The target was an antitoxin Xre/MbcA/ParS-like toxin-binding domain-containing protein from a Burkholderiales bacterium, possibly one domain of it: MTQAAVLGGFAIGPSWASLAFQRGRQESPGKRRQAANAWMSAEEVAVLLLSGEFLDAGVAVPASFAPLAVESAVSSVRRWTQEGRIFAIHELYPRYQFDSRGRPYGAVERALEVLGSSEPFRVGNWFATPNARLKGRRPQELLASSPAEVLRVLEHSGAARPQSQAA

The starting binder was a 121-residue nanobody (VHH): QVQLVESGGGLVQAGGSLRLSCTASGYSISGSNVAWYRQAPGKERELVAAIIFPSFINYADSVKGRFTISRDNTKNTVSLQMDSLKPEDTAVYYCNARKPGFYDGGDETFWGQGTQVTVSS

Backbone model:
């Protein structure tokens, strides 16, 4: 009940990310944990990436990671941002960009290519907006389960942009 | 091309020791997760020891205190010193290397062909 509806049912526009961030910070501990995981700092993404290395090895995740390990993973997150593979809004990364091991979905990079890598609010707004071609669901809900459908709808939106013509 | 080559296996009496070695070519192990796995007949492959980037070491409970994993970055080699060997340690031992998922080419995984260790009672 409080998960996606609280975070994802917000107004569409430049301030939606700030509103979602504030709500995540102000809710109860249980809700705050869910909402805090919806928006991640570069270090929080790095911790998810490092935890994934232990999980992939079948090894219990340690309580903390060596500073060098965290620094290395943060550098990768920042490089991915600079390369247009992921995006941040006010230095926070929407969690839906990443799989359970912290690796970004390819569809996010495609969305940045189509919608503009220097336009994180536009990209974030597109992912957060219910889409008729997705039967009213938001693209952010489908990145894990149906990435090909998200990409198809994305490419259709880009191809449908009006040309400049004066009558 | 990448190649991992294991050596040092063989037949040994219970209580004895062996040192397995795995040398990589075409691939640097210094930035990788490296591990030894083993598979006994009729059993699933299991993790024995790992070095998880950059230097975290983990051992299976069954070998803790008896086995020591180490890495020599200058020789591009990972080793497994096996002491106080038991018949239950009999298996094919495999070297594994995996690039951390957050590096370019991440999650690319390489396996050696394996080396037999047989511990007689």
């Amino acid at each position: 009940m409080t998960q996606a509806a609280v975070l994802g049912g917000f107004a569409i526009g430049p301030s939606w990310a700030s509103l979602a961030f504030q709500r995540g910070r102000q809710e109860s501990p249980g809700k705050r944990r869910q909402a805090a995981n919806a928006w991640m700092s570069a270090e929080e993404v790095a911790v998810l990436l490092l935890s994934g290395e232990f999980l992939d090895a079948g090894v219990a995740v340690p309580a903390s990671f060596a500073p060098l390990a965290v620094e290395s993973a943060v550098s990768s997150v920042r490089r991915w941002t600079q390369e247009g593979r992921i995006f941040a809004i006010h230095e926070l990364y929407p969690r839906y960009q990443f799989d359970s091991r912290g690796r970004p979905y390819g569809a996010v990079e495609r969305a940045l290519e189509v919608l503009g890598s220097s336009e994180p609010f536009r990209v974030g707004n597109w992912f957060a907006t219910p889409n008729a071609r997705l039967k009213g669901r938001r693209p952010q809900e489908l990145l894990a389960s149906s990435p090909a459908e998200v990409l198809r709808v994305l490419e259709h939106s880009g191809a449908a942009r009006p040309q400049s013509q004066a009558a | 091309q990448v190649q991992l080559v294991e050596s040092g296996g063989g037949l040994v009496q219970a209580g004895g020791s062996l040192r397995l070695s795995c040398t990589a070519s075409g691939y640097s192990i210094s930035g990788s997760n490296v591990a030894w796995y083993r598979q006994a007949p009729g059993k699933e492959r299991e993790l024995v020891a790992a070095i998880i980037f950059p230097s975290f070491i983990n051992y299976a409970d069954s070998v803790k205190g008896r086995f020591t994993i180490s890495r020599d970055n200058t020789k591009n080699t990972v080793s497994l010193q096996m002491d106080s060997l038991k018949p239950e340690d009999t298996a094919v031992y495999y070297c594994n290397a995996r690039k951390p998922g957050f590096y370019d080419g991440g999650d690319e995984t390489f396996w050696g062909q394996g080396t037999q260790v047989t511990v007689s009672s």

The target site was largely helical, with a nonpolar surface (Leu49, Leu50, Phe54, Ala57, Ala69, Ala73, Trp80 and the loop residues Val59 and Pro62) bordered by charged Glu53, Asp56, Arg79 and Arg103. The nanobody's CDR2 loop lay against target Phe54, Val59 and Ala69, while CDR3 reached toward Leu49 and Trp80 and formed salt bridges with Glu53, Arg79 and Arg103.

All structures and effects on binding were computed from a model of the interface, not measured. Residues are numbered sequentially along each chain, not by an antibody scheme, and edits always refer to the binder.

## Mutant 1

Lys99 to Arg, in CDR3, was likely a large setback. Lys99 had made no persistent contact with the target, yet the mutant could not be docked with confidence. The edit preserved the charge, and the contacts did not explain the loss.

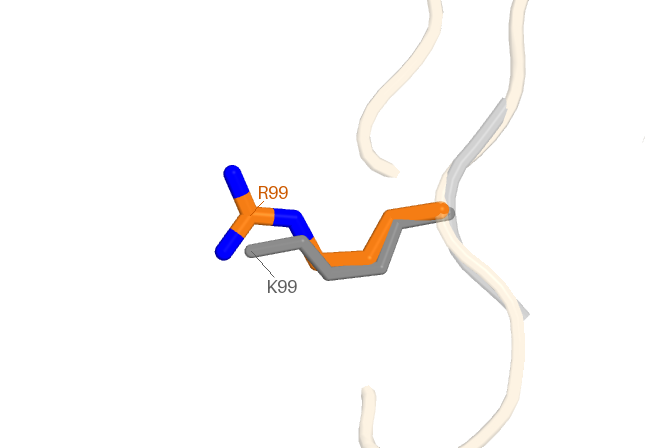
Lys99 to Arg overlaid on the earlier pose, with no target residue near enough to draw; close-ups show old side chains in gray, new ones in orange and target residues in blue. In every panel, a dashed line is a polar contact in that particular model; the text follows the consensus of the predictions, so the two can differ.

## Mutant 2

Ile52 to Leu, Pro54 to Gln and Asn58 to Ser, all in CDR2, gave a predicted improvement on the starting design. Leu52 kept the nonpolar contacts with target Phe54, Ala57 and Val59 but left Glu53. Gln54 gave up proline's contact with target Ala69, and Ser58 stayed against Val59.

Binder Phe53 moved off target Ser72 and gained packing against Glu53 and Phe54, while binder Asn33 and Gly101 lost their hydrogen bonds to Glu53. Better seating of the Phe53 ring may have outweighed those losses, although no single edit could be credited. All three were carried forward in the current lead.

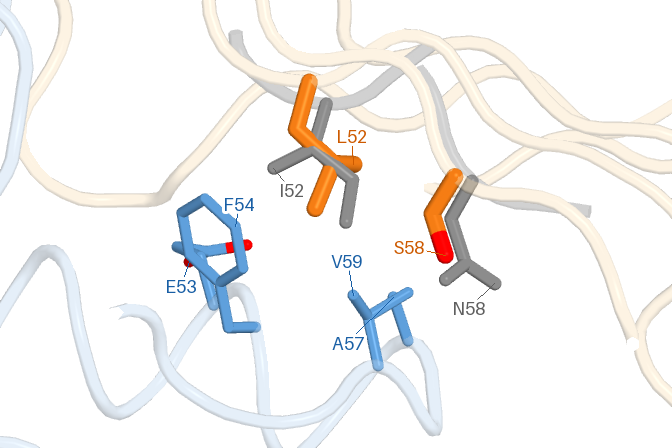
Ile52 to Leu and Asn58 to Ser, with target Glu53, Phe54, Ala57 and Val59.

## Mutant 3

The Phe53 to Met mutant probably bound far less strongly than the current lead. Methionine retained target Leu50, Glu53 and Phe54 but no longer reached Ala69. CDR3 also lost its hydrogen bond and salt bridge to target Arg79, and new polar contacts with Glu53 and Asp56 did not compensate. A broad, rigid ring appeared to suit this surface better than a flexible chain.

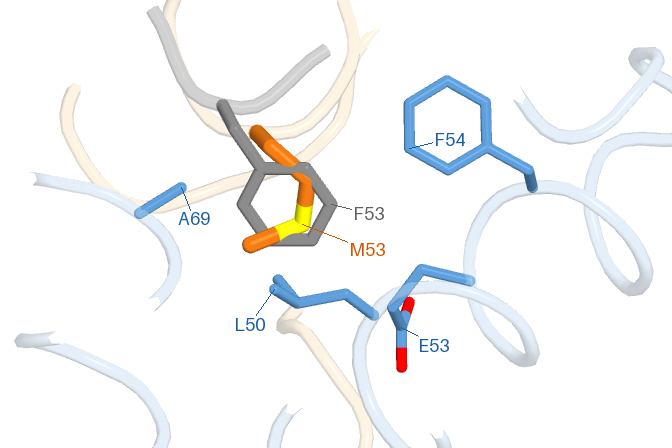
Phe53 to Met, with target Leu50, Glu53, Phe54 and Ala69.

## Mutant 4

The predicted affinity with Phe56 to Leu fell far below that of the current lead. This CDR2 ring had rested against target Phe54 and Pro62, and with leucine no reliable pose emerged. Aromatic rings pack well against both phenylalanine and proline, so hydrophobicity alone was probably insufficient here.

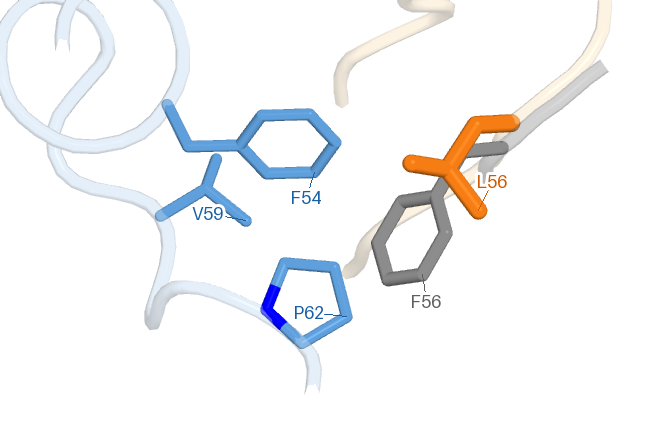
Phe56 to Leu overlaid on the earlier pose, with target Phe54, Val59 and Pro62.

## Mutant 5

Phe56 to Leu, Phe102 to Tyr and Tyr103 to Glu together were likely a major step back. Binder Phe102, in CDR3, had sat among target Leu49, Ala73, Ser76 and Trp80, its backbone hydrogen-bonded to Ser76 and Arg79, whereas Tyr103 had only grazed the target. The mutant's placement was uncertain. Because Leu56 alone had done as much, little could be inferred about the other edits.

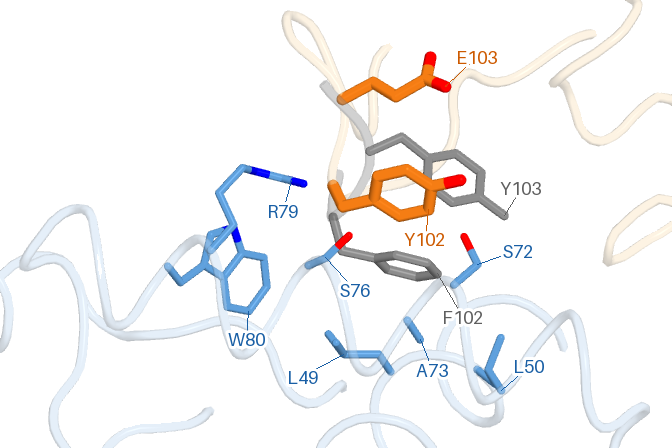
Phe102 to Tyr and Tyr103 to Glu overlaid on the earlier pose, with target Leu49, Ser76, Arg79 and Trp80.

## Mutant 6

Phe56 to Tyr, Phe102 to Gln and Tyr103 to Pro produced a large predicted regression from the current lead. No dependable pose was found. Glutamine put a polar amide where a ring had met target Leu49 and Trp80, and proline may have constrained the neighboring hydrogen-bonded backbone, but the edits' effects could not be separated.

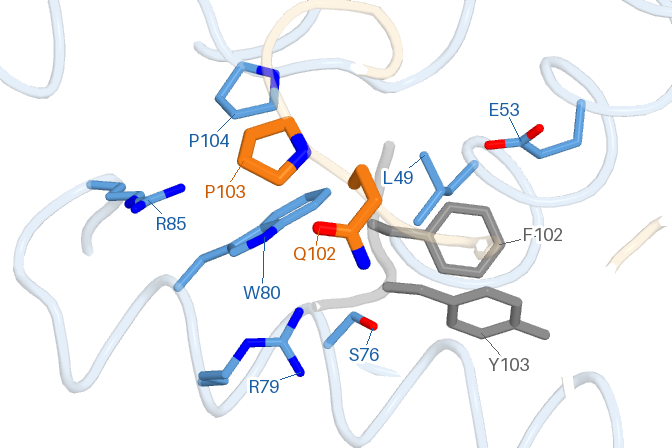
Phe102 to Gln and Tyr103 to Pro, with target Leu49, Ser76, Arg79 and Trp80.

## Mutant 7

The mutant combining Phe53 to Thr, Gly101 to Ser and Phe102 to Leu was expected to bind much more weakly. It lacked a well-defined pose. Binder Gly101 had only brushed target Glu53 and Trp80, so the simultaneous loss of the closely packed rings at 53 and 102 was the more plausible cause.

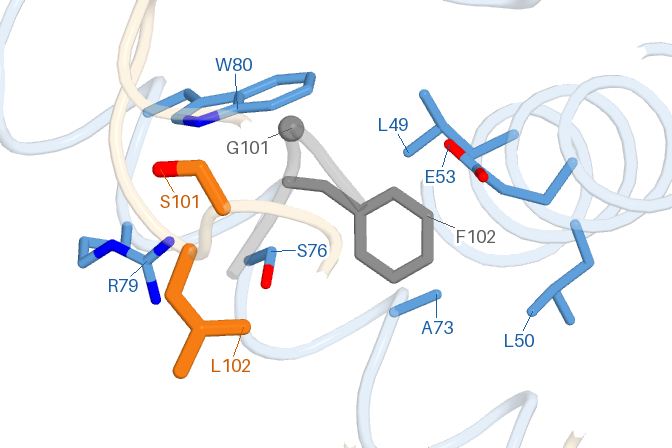
Phe102 to Leu and Gly101 to Ser overlaid on the earlier pose, with target Leu49, Glu53, Ala73 and Trp80.

## Mutant 8

The modelled affinity conferred by Asn33 to Leu, Ser58 to Arg and Phe102 to Gly trailed that of the current lead. The nanobody adopted a different pose. Leu33, in CDR1, met target Leu68 and Ala69, and Arg58 left Val59 for Ser72 and a salt bridge with Glu71. Gly102 merely skimmed target Pro62 and Ala63. These contacts apparently did not replace the original aromatic anchoring.

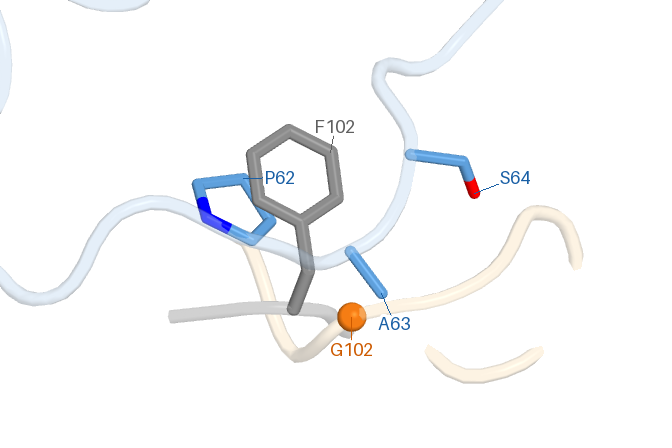
Phe102 to Gly, with the old binder overlaid on the new pose beside target Pro62, Ala63 and Ser64.

## Mutant 9

Leu52 to Ile, Pro100 to Asp and Phe102 to Tyr were likely a severe setback. The mutant could not be placed reliably. Binder Pro100 had lain against target Glu53, where aspartate could bring charge repulsion, and tyrosine added a hydroxyl to a ring in largely nonpolar surroundings. Either might have contributed, as might the return to Ile52.

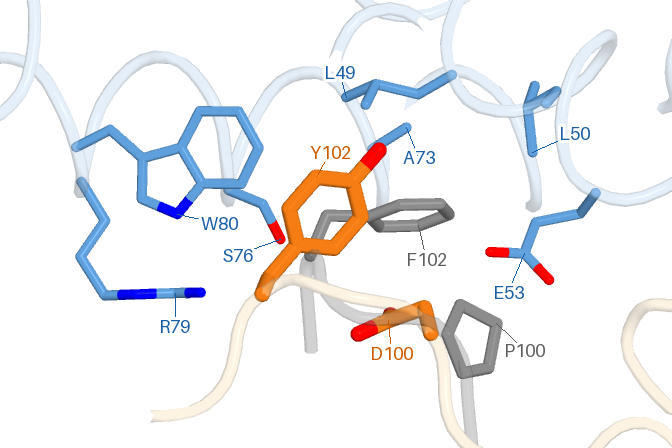
Phe102 to Tyr and Pro100 to Asp overlaid on the earlier pose, with target Leu49, Glu53, Ala73 and Trp80.

## Mutant 10

Gly101 to Phe was a predicted improvement on the current lead. Where glycine had scarcely reached the target, the new ring packed against Leu49, Trp80 and Arg103, and binder Asp107 regained a salt bridge with that arginine. The ring probably covered an unused patch, where leucine, tryptophan and the flat guanidinium group of arginine all make suitable partners for an aromatic side chain. The edit was carried forward in the current lead.

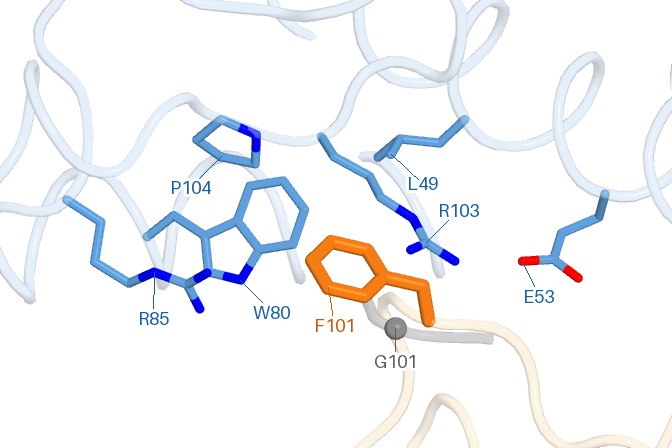
Gly101 to Phe, with target Leu49, Glu53, Trp80 and Arg103.

## Mutant 11

With Phe53 to Leu, Phe101 to Ala and Phe102 to Pro, the binder probably bound far less strongly. Leu53 exchanged target Ala69 for Phe65. Ala101 offered only a backbone hydrogen bond to target Glu53, and Pro102 made just marginal contact with Trp80, losing the backbone bonds to Ser76 and Arg79. Binder Arg98 also lost its salt bridge with Glu53. Stripping so much packing from CDR3 was a plausible explanation.

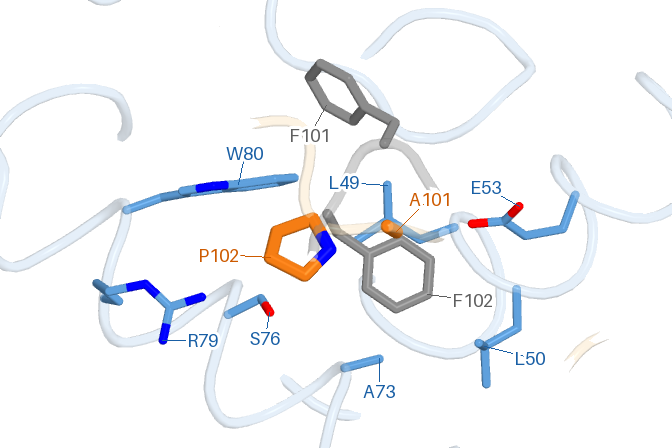
Phe102 to Pro and Phe101 to Ala, with target Leu49, Glu53, Ser76 and Trp80.

## Mutant 12

The computed affinity with Phe56 to Val, Phe101 to Lys and Phe102 to Trp lagged far behind that of the current lead. Val56 kept target Phe54 but lost Pro62. Lys101 traded ring packing for a salt bridge with target Asp56, but placed its positive charge near Arg103, which lost its pairing with binder Asp107. Trp102 still reached target Leu49 and Trp80, without Ala73 or the backbone bond to Arg79. The new charge pair seemingly could not offset these losses.

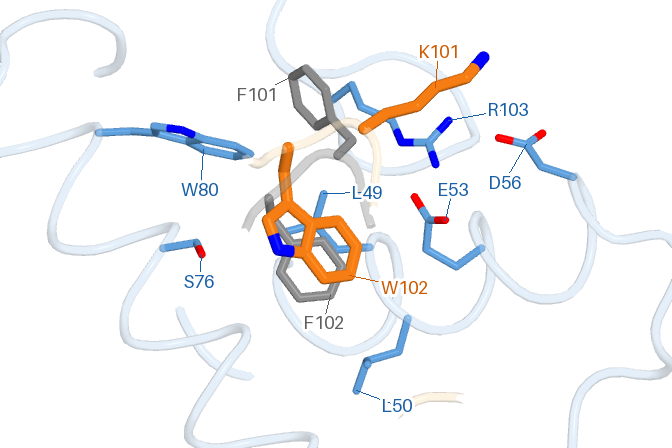
Phe102 to Trp and Phe101 to Lys, with target Leu49, Asp56, Trp80 and Arg103.

## Mutant 13

Phe56 to Tyr, Ser58 to Asn and Phe102 to Asp were likely a setback. Tyr56 kept target Phe54 and Pro62 and added a hydrogen bond to the Ala66 backbone, while Asn58 remained on Val59. Asp102, a poor chemical match for the nonpolar patch, made no lasting contact. The pose shifted, and binder Phe101 moved from target Arg103 toward Leu50, Glu53 and Ala73, perhaps partly filling the vacated space.

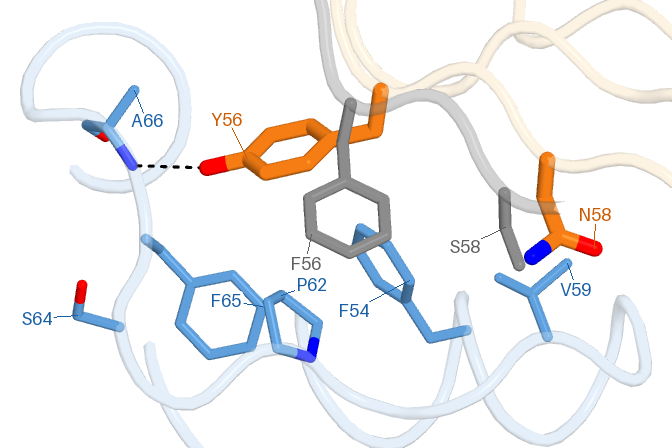
Phe56 to Tyr and Ser58 to Asn, with target Phe54, Val59, Pro62 and Ala66.

## Mutant 14

Arg98 to Asp, Pro100 to Val and Asp104 to Ala gave a steep predicted regression. No credible pose remained. The edits removed the side chains that had formed salt bridges with target Glu53 and Arg79, and replaced the proline lying against Glu53. Asp98 would also have faced that glutamate with a like charge. Charge matching therefore seemed important, although no edit was tested alone.

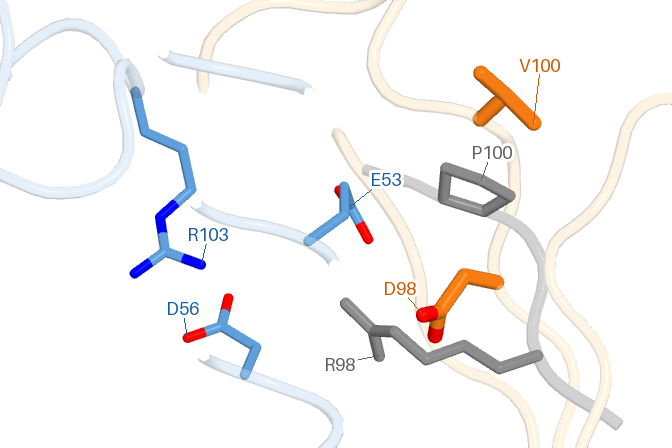
Arg98 to Asp and Pro100 to Val, with target Glu53, Asp56 and Arg103.

## Mutant 15

The Phe53 to Val, Phe56 to Tyr and Phe102 to Leu mutant was predicted to bind much less strongly. Val53 fell short of target Ala69, while Tyr56 preserved the contacts with Phe54 and Pro62. Leu102 touched target Leu49, Leu50 and Ala73 but lost Trp80 and the backbone bond to Arg79. The smaller aliphatic side chains probably covered these surfaces less well than the rings had.

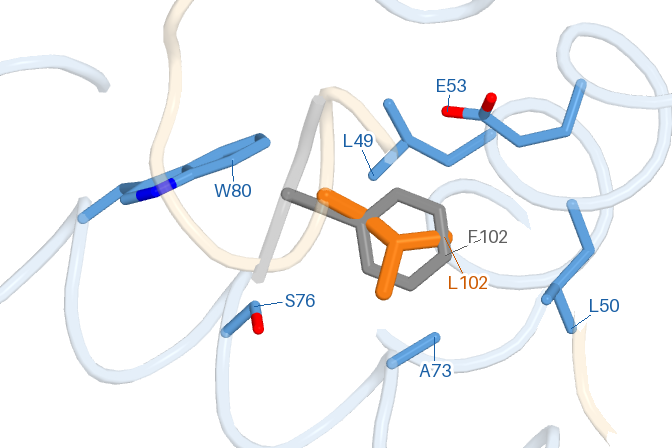
Phe102 to Leu, with target Leu49, Leu50, Ala73, Ser76 and Trp80.

## Mutant 16

The expected affinity conferred by Asn33 to Phe, Phe101 to Arg and Asp107 to Glu was far below that of the current lead. The model settled on no trustworthy pose. Arg101 would have replaced a packed ring with a positive charge beside target Arg103. Bulk at position 33, which had only grazed target Glu53, or a longer partner for Arg103 at position 107 could also have interfered.

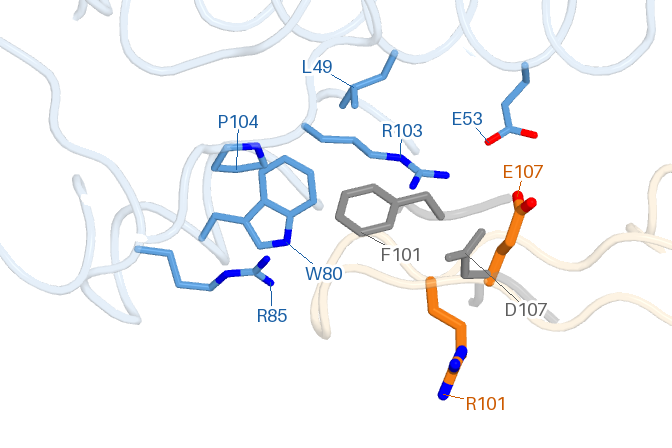
Phe101 to Arg and Asp107 to Glu overlaid on the earlier pose, with target Leu49, Trp80 and Arg103.

## Final design and target preferences

The best design was mutant 10, carrying Ile52 to Leu, Pro54 to Gln, Asn58 to Ser and Gly101 to Phe. It was predicted to bind far better than the start, with moderate confidence in the modelled interface.

Its sequence was: QVQLVESGGGLVQAGGSLRLSCTASGYSISGSNVAWYRQAPGKERELVAAILFQSFISYADSVKGRFTISRDNTKNTVSLQMDSLKPEDTAVYYCNARKPFFYDGGDETFWGQGTQVTVSS

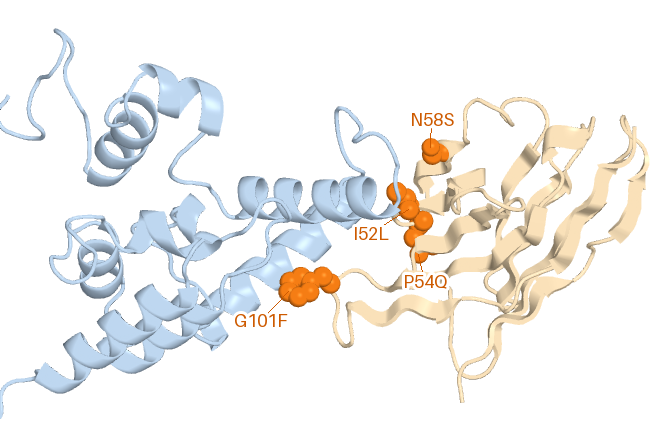
The final complex, with the target in pale blue, the binder in pale orange and side chains differing from the start as orange spheres.

The predictions favored two aromatic clusters on the binder. In CDR2, Phe53 spanned target Leu50, Glu53, Phe54 and Ala69, and Phe56 met Phe54 and Pro62. In CDR3, Phe101 covered target Leu49, Trp80 and Arg103, while Phe102 lay among Leu49, Ala73 and Trp80 with its backbone bonded to Ser76 and Arg79. Single edits supported phenylalanine at 53, 56 and 101. Every replacement of Phe102 fared worse, but always alongside other edits.

Around these rings, the favored design placed nonpolar Leu52 and small Ser58 against target Val59, with framework Tyr37 hydrogen-bonded to the Ala57 backbone. It matched charges through binder Arg98, Asp104 and Asp107, paired with target Glu53, Arg79 and Arg103 respectively, and kept Pro100 against Glu53.

The predictions argued against exchanging the rings for aliphatic or polar side chains and, more tentatively, against positive charge at binder position 101 or negative charge at 98 and 100. They also favored retaining Lys99, where even arginine was costly despite the lysine's lack of a stable target contact.